Researcher: This site mixes a cluster of lysines with exposed hydrophobic surface and some acidic side chains, so a binder faces a problem of both charge and shape. The target is a DUF167 domain-containing protein from Naegleria, possibly one domain of it, and the binder is a 73-residue miniprotein.

Target: MAPKKKVDATSGSSSNNNQSSTTQNYTNIPKSIATNSTSFPLSIRLTIFAKPNSSTSQIATINDEEIGVQIAAPPKEGEANKELCEYIAGVLGLSKSKVSLDKGGKSKHKILLVEIDKDSAKSLCPKGKEKQPMDVTIVLEGVYEKLRNEI

Starting binder: QSWSEYRQREEEIRLKSGKLVFATLLYYPKFNDLDVTYEDEDTGEEEWHSMPYEEAGAFSEDVARIGAELKNQ

In silico complex, binder last:
Amino acid sequence: MAPKKKVDATSGSSSNNNQSSTTQNYTNIPKSIATNSTSFPLSIRLTIFAKPNSSTSQIATINDEEIGVQIAAPPKEGEANKELCEYIAGVLGLSKSKVSLDKGGKSKHKILLVEIDKDSAKSLCPKGKEKQPMDVTIVLEGVYEKLRNEI
Amino acid sequence: QSWSEYRQREEEIRLKSGKLVFATLLYYPKFNDLDVTYEDEDTGEEEWHSMPYEEAGAFSEDVARIGAELKNQ
């Protein structure tokens, strides 16, 4: 989320402007992983706080406000953004073209867009749920599982 | 301490080039980092610079001053 601009000096935390009421039915999925999609292809939004100039790219935290990711690239606009998208695509087992920057190109507060078609969703099934129908909830759980496993 | 927690100041600053810009500064306590953003009036492009707190003076004396104020509030 872009920084708030109405105050001189404030203590603030980034939060996504969460106006998507249709996503509230997803059990135990942090709100930083969200979608308005009801059918494939799914468009999933990831609320990211990115820390550049790190030694490695690494998901460090996941909660309702954000996914904290350290990035092995300088804070120069194109470099950190590219590394972030490629790192997340790799974690999710998706082609690089399926993860893009939606907002926050010049900010630590970023929104990534992840596109998941029905074929890609097969690799995102949560462990132990392979026999369940591949619906939006199962895919969100799979995304969360893969991201969380990187911590 | 939240990764994204920040303290903000909007202020005119002088760049090392001597140019005056109206900038937004964000200080992130978790990382001891500063972000500086402003619009370059000559190009119309938004500039974004992110640096460790201790490098603020190399960027701008004003950024170092404001950064210290934000860090200490």
């Amino acid at each position: 989320m872009a920084p708030k601009k109405k105050v001189d000096a404030t203590s603030g935390s980034s939060s996504n402007n969460n106006q998507s009421s249709t996503t509230q039915n997803y059990t135990n999925i942090p709100k930083s992983i969200a979608t308005n999609s009801t059918s494939f292809p799914l468009s999933i939004r990831l609320t990211i706080f990115a820390k550049p100039n790190s030694s490695t790219s690494q998901i460090a935290t996941i909660n309702d406000e954000e996914i904290g990711v350290q990035i092995a690239a300088p804070p120069k606009e194109g470099e950190a953004n590219k590394e972030l998208c490629e790192y997340i695509a790799g974690v999710l087992g998706l082609s690089k073209s399926k993860v893009s920057l939606d907002k926050g190109g010049k900010s630590k507060h970023k929104i990534l867009l992840v596109e998941i078609d029905k074929d890609s969703a097969k690799s995102l099934c949560p462990k132990g749920k392979e026999k369940q129908p591949m619906d939006v909830t199962i895919v969100l759980e799979g995304v969360y599982e893969k991201l969380r496993n990187e911590i | 301490q939240s990764w994204s927690e920040y303290r903000q100041r909007e202020e005119e600053i002088r760049l090392k080039s001597g140019k005056l810009v109206f900038a937004t500064l964000l200080y992130y306590p978790k990382f001891n980092d500063l972000d500086v953003t402003y619009e370059d009036e000559d190009t119309g492009e938004e500039e974004w610079h992110s640096m460790p707190y201790e490098e603020a003076g190399a960027f701008s004396e004003d950024v170092a001053r404001i950064g210290a104020e934000l860090k200490n509030q």

Modeller: The structures and binding effects here are all computed, with nothing measured. Initially, binder W3, S4, Y28 and F31 gather around target F49. Binder D33 and D35 pair with target K108, while W48 lies against target P75 and the loop from G105 to K108.

Researcher: In the first round, is the E5D+F31D+S50D variant predicted to be the better binder?

Modeller: No, far worse, so the start stays. It has no reliable pose. Loop residue E5 had no steady contact, but F31, also in a loop, covered target F49 and K51. S50, on strand 4, touched target P75 and hydrogen-bonded to K108. Charges may suit those nonpolar contacts poorly, though no substitution is isolated.

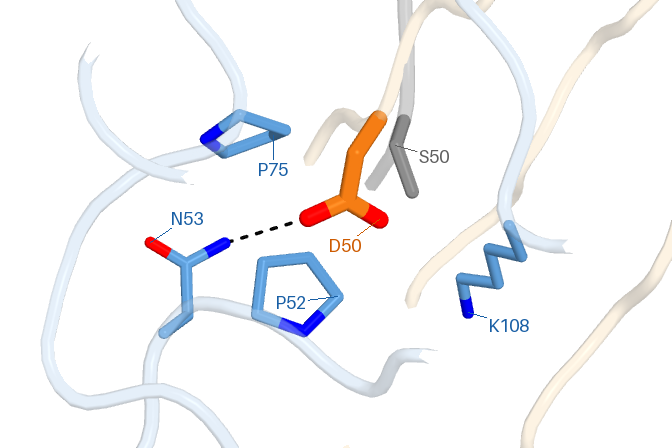
S50D near target P52, N53, P75 and K108, with the old side chain gray, the new one orange and target residues blue. Throughout, dashed lines are the polar contacts of just the one model drawn; the text goes by what most predictions agree on, which may be fewer bonds.

Researcher: Is binding worse or better with S4E?

Modeller: Much worse in the prediction, with no dependable placement, so it is dropped. This loop serine rested on target F49 and hydrogen-bonded to E66 through both side chain and backbone. Glutamate plausibly crowds the spot and repels E66.

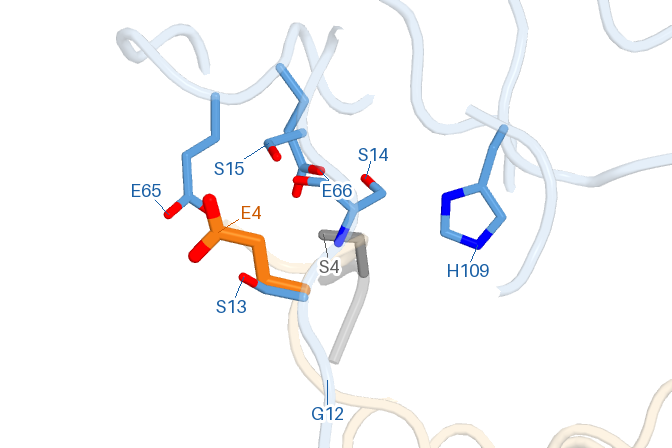
S4E laid onto the earlier pose, near target E65, E66 and H109.

Researcher: Would R9H+Q73R hurt how this binder sticks to the target?

Modeller: No, it is predicted to help, and this becomes the best design so far. Neither position 9 on strand 1 nor position 73 at the chain's end touches the target steadily, before or after, so contacts don't explain the gain.

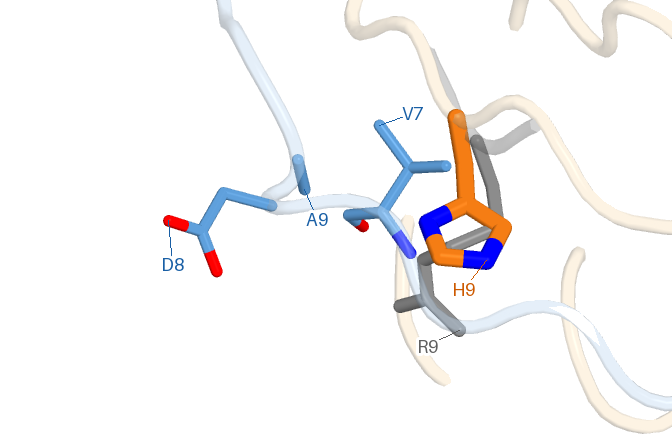
R9H with target V7, D8 and A9.

Researcher: Can you tell me whether E11D+E46L damages the interface?

Modeller: Yes, predicted binding suffers, and neither is kept. Position 11 on strand 1 stays out of steady contact. On strand 4, leucine preserves E46's packing and backbone hydrogen bond with target K106. Losing a negative charge beside that lysine may matter, but E11D could also contribute.

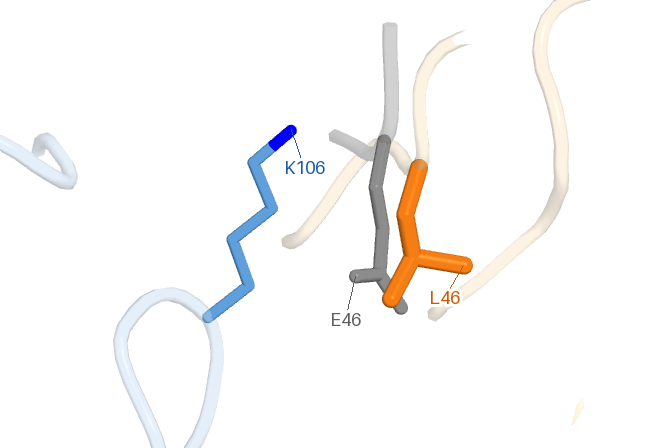
E46L beside target K106.

Researcher: Is W3H+S4T+R7L predicted to bind better?

Modeller: No, far worse, with no trustworthy pose, so we leave it. Loop residue W3 spread across target F49, A60, G68 and V69, a patch the smaller, more polar histidine probably covers poorly. Threonine also adds a branch where S4 bonded to target E65 and E66. R7, on strand 1, had no steady partner. The blame can't be divided.

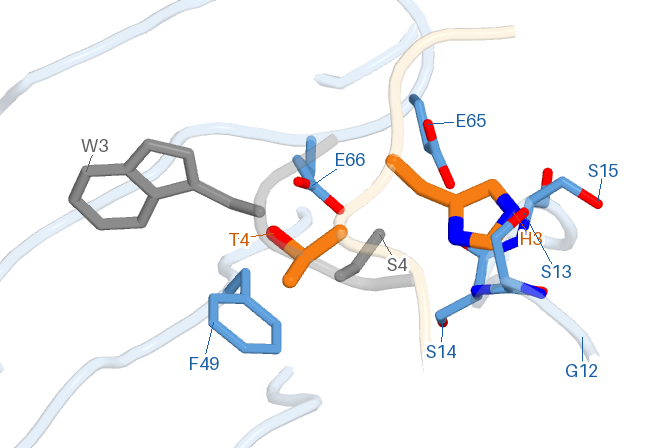
W3H and S4T laid onto the earlier pose, near target F49, E65 and E66.

Researcher: Does binding get worse or better with F31H+D35S?

Modeller: Far worse, as modelled, and the pair is discarded. No convincing pose emerges. Histidine makes the contact with target F49 and K51 more polar, while serine removes the charge behind D35's salt bridge from strand 3 to target K108. Either could be costly.

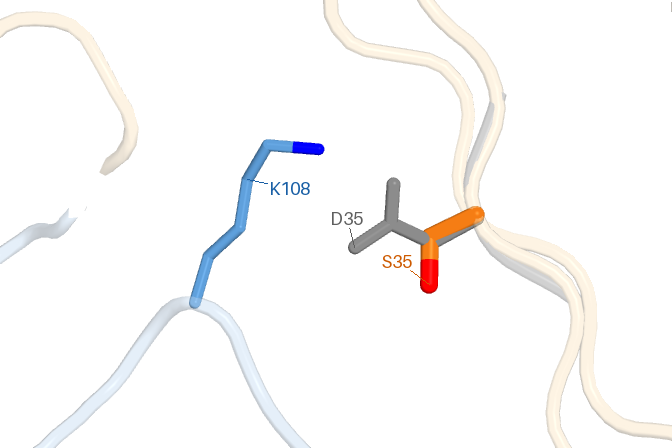
D35S laid onto the earlier pose, beside target K108.

Researcher: Would F22H+E46Q+D62L hurt binding?

Modeller: Yes, it is predicted to hurt badly, leaving the pose uncertain, and is not retained. Glutamine neutralizes position 46 beside target K106. F22 on strand 2 and D62 on helix 2 had no steady target contact, but changing their polarity might disturb the binder's fold.

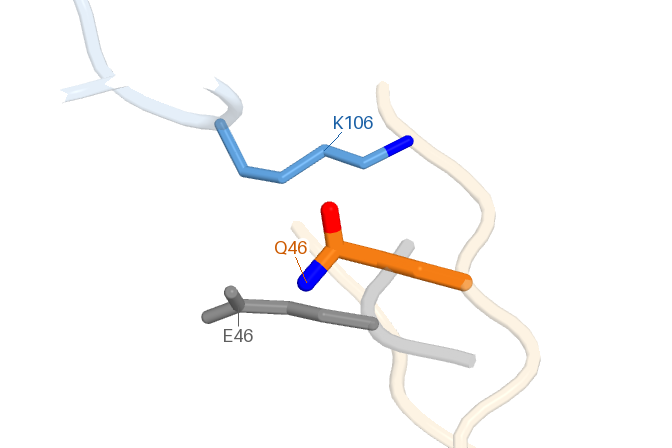
E46Q laid onto the earlier pose, beside target K106.

Researcher: Does D35N+R73K damage the interface?

Modeller: Yes, predicted binding falls sharply, so it is set aside. Asparagine still touches target K108, but a hydrogen bond replaces the salt bridge. Binder D33 also loses its bridge to target K51, and Y28 its packing on target H109. Position 73 stays out of contact, so I suspect the missing charge, though it isn't isolated.

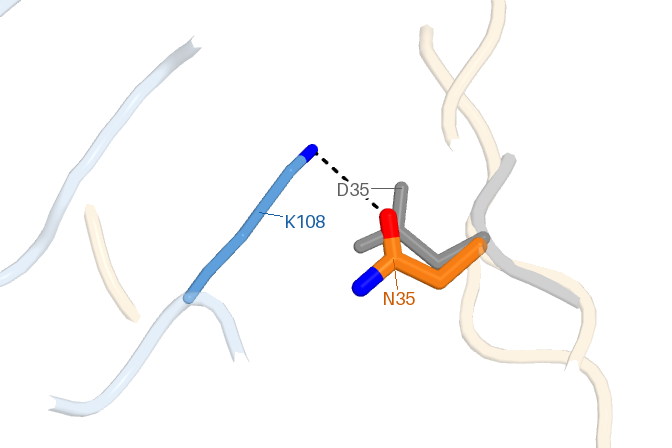
D35N beside target K108.

Researcher: Is E11Q+Y28L+L70Y predicted to be the stronger binder?

Modeller: No, much weaker, without a credible pose, and it goes no further. From strand 2, Y28 lay against target F49, K108 and H109 and hydrogen-bonded to H109. Leucine has neither the ring nor the hydroxyl. E11 and helix 2's L70 had no steady contacts, but could matter indirectly.

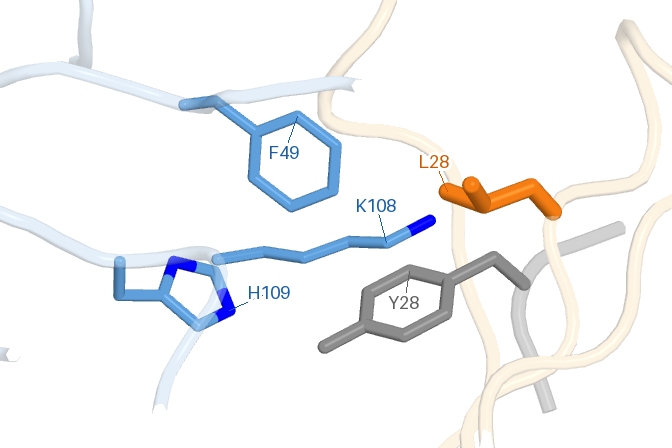
Y28L among target F49, K108 and H109.

Researcher: Is binding worse or better with S4Y+I13M+L70V?

Modeller: Predicted far worse, so nothing carries forward. The binder finds no reliable placement. Tyrosine may be too bulky for serine's place by target F49, E65 and E66. I13 on strand 1 and L70 had no steady target partners, though replacing them could alter internal packing.

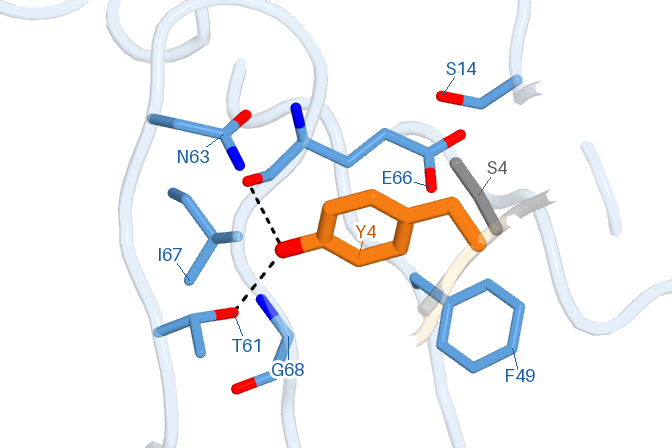
S4Y near target F49, T61, N63 and E66.

Researcher: Would S4D+L15D hurt the binder's grip?

Modeller: Yes, severely in the prediction, with no dependable pose, and both are dropped. Aspartate puts a negative charge where serine bonded to target E65 and E66. L15 had no steady contact, but charging a hydrophobic position on strand 1 might destabilize the fold.

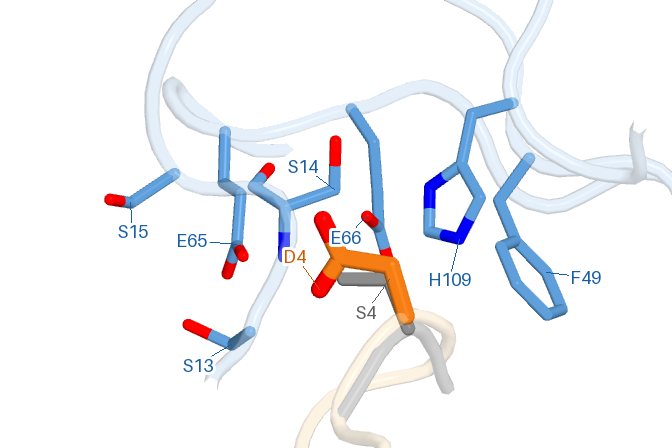
S4D laid onto the earlier pose, near target F49, E65 and E66.

Researcher: Can you tell me whether F31Y damages the interface?

Modeller: Yes, predicted binding suffers greatly, so phenylalanine stays. Tyrosine still contacts target F49 and K51. Binder W3 gains contact with target T61, and S50 a backbone hydrogen bond to target N53. However, S4 loses its backbone bond to target E66, and Y28 its packing on target H109. The added hydroxyl apparently fits poorly and unsettles other contacts.

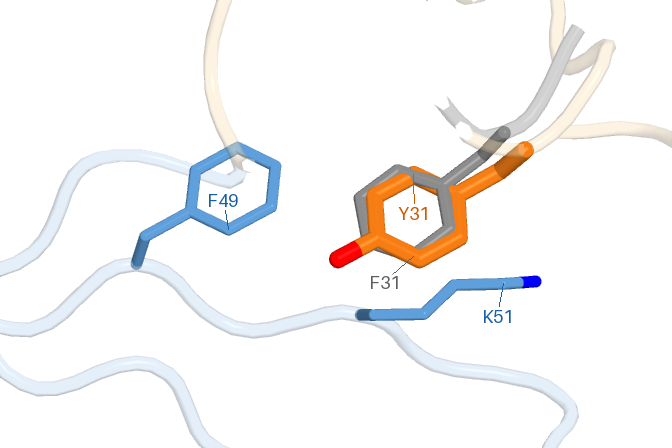
F31Y against target F49 and K51.

Researcher: Is S4K+E10Q+F22L predicted to be the better binder?

Modeller: No, far worse, with an uncertain pose, so it is discarded. Lysine might seem a match for target E65 and E66, but its length may disrupt serine's close hydrogen bonds. E10 on strand 1 and F22 had no steady contacts, and their share is unknown.

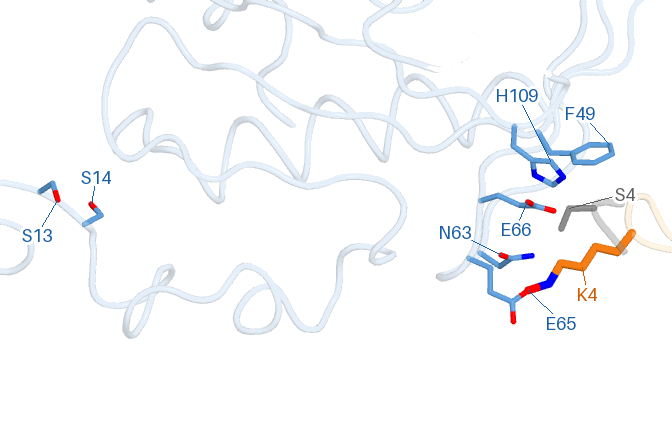
S4K near target F49, E65 and E66.

Researcher: Is binding worse or better with E10Y+F31I+E46D?

Modeller: Predicted better, making this the best design so far. Position 10 remains without steady contact. Isoleucine keeps the packing on target F49 and K51, while aspartate keeps the charge and backbone bond to target K106 but stops packing against it. Binder W3 now reaches target K51, D33 rests against target K108, and S50 makes a backbone bond to target N53. Binder Y6 and Y28 stop packing on target H109. A compact, nonpolar residue 31 may let its neighbours settle closer, but the credit belongs to the trio.

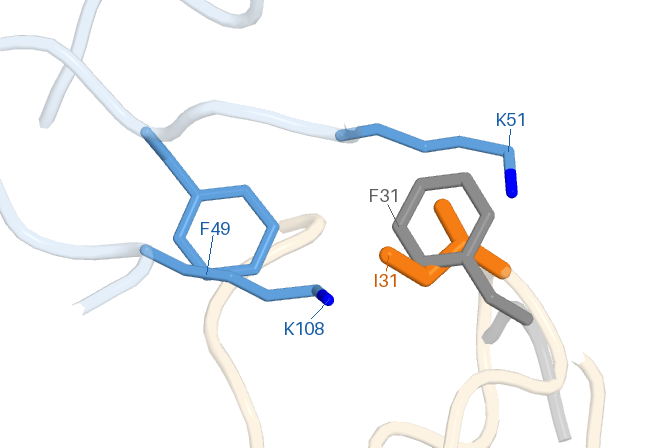
F31I near target F49, K51 and K108.

Researcher: Would D35T+W48S hurt binding?

Modeller: Yes, it is predicted to hurt greatly, and isn't kept. Threonine only grazes target K108, where aspartate made a salt bridge. On strand 4, serine loses all of tryptophan's contacts with target P75, K106, S107 and K108. The pose shifts, breaking binder Y28's bond to target H109, D33's to K51 and D46's to K106. The lost charge and lost surface probably both matter.

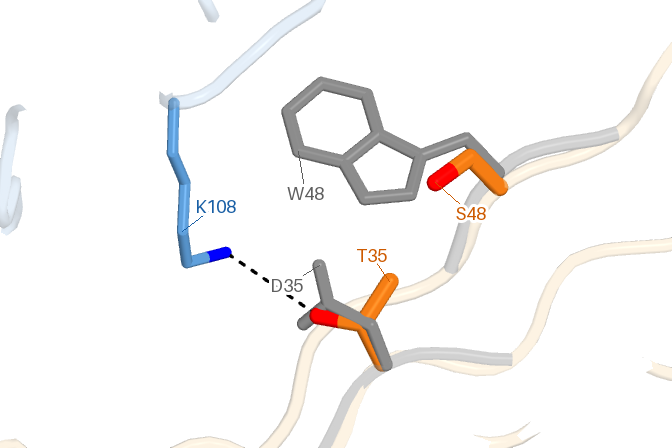
W48S and D35T near target K108, with the old binder laid onto the new pose.

Researcher: Does Y6E damage the interface?

Modeller: No, it is predicted to benefit binding, and is kept. This loop tyrosine no longer had a steady contact, whereas glutamate hydrogen-bonds to target H109. The pose shifts, binder Y28 loses its bond to H109, and binder E45 gains a salt bridge to target K106. The new polar contacts presumably outweigh the loss.

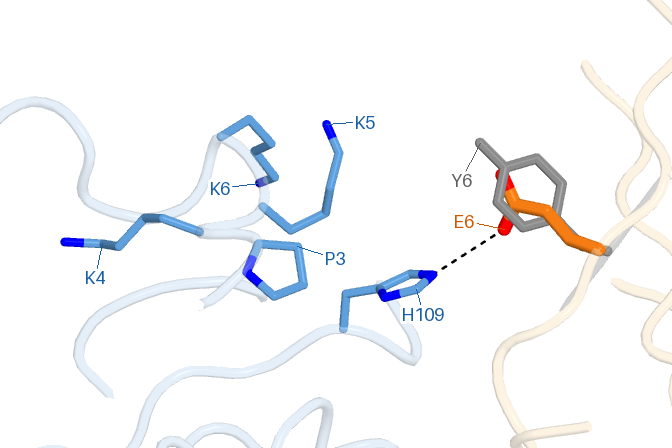
Y6E near target H109 and P3, K4, K5 and K6.

Researcher: Which design is best overall?

Modeller: The one carrying Y6E+R9H+E10Y+F31I+E46D+Q73R. It is predicted to bind far better than the start, with a confidently modelled interface.

Final binder: QSWSEERQHYEEIRLKSGKLVFATLLYYPKINDLDVTYEDEDTGEDEWHSMPYEEAGAFSEDVARIGAELKNR

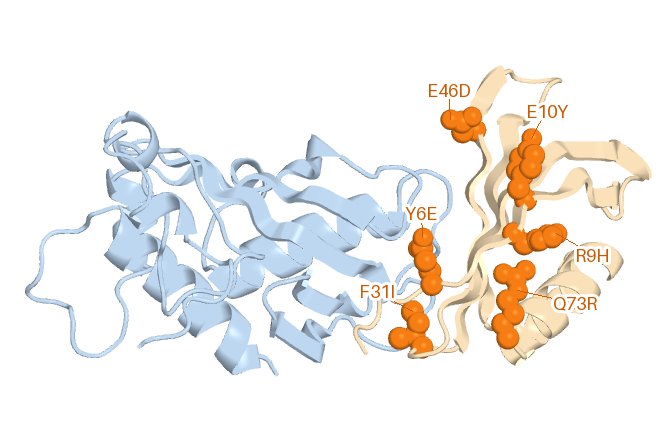
The final complex, with the target pale blue, the binder pale orange and side chains that differ from the start as orange spheres.

Researcher: What does this target want from a binder?

Modeller: The predictions favor hydrophobic cover around target F49, from binder W3, Y28's ring and a nonpolar residue such as isoleucine at 31, plus broad W48 against target P75 and the K106 to K108 loop. They favor acidic binder residues at 33, 35, 45 and 46 facing target K51, K108 and K106. Small serines supply hydrogen bonds from 4 to target E66 and from 50 to target N53 and K108, while glutamate at 6 reaches target H109.

They argue against enlarging or charging S4, adding polarity at 31, neutralizing 35 or 46, and shrinking the aromatics at 3, 28 and 48. Only S4E, F31Y and Y6E appear alone, so the other preferences are less certain.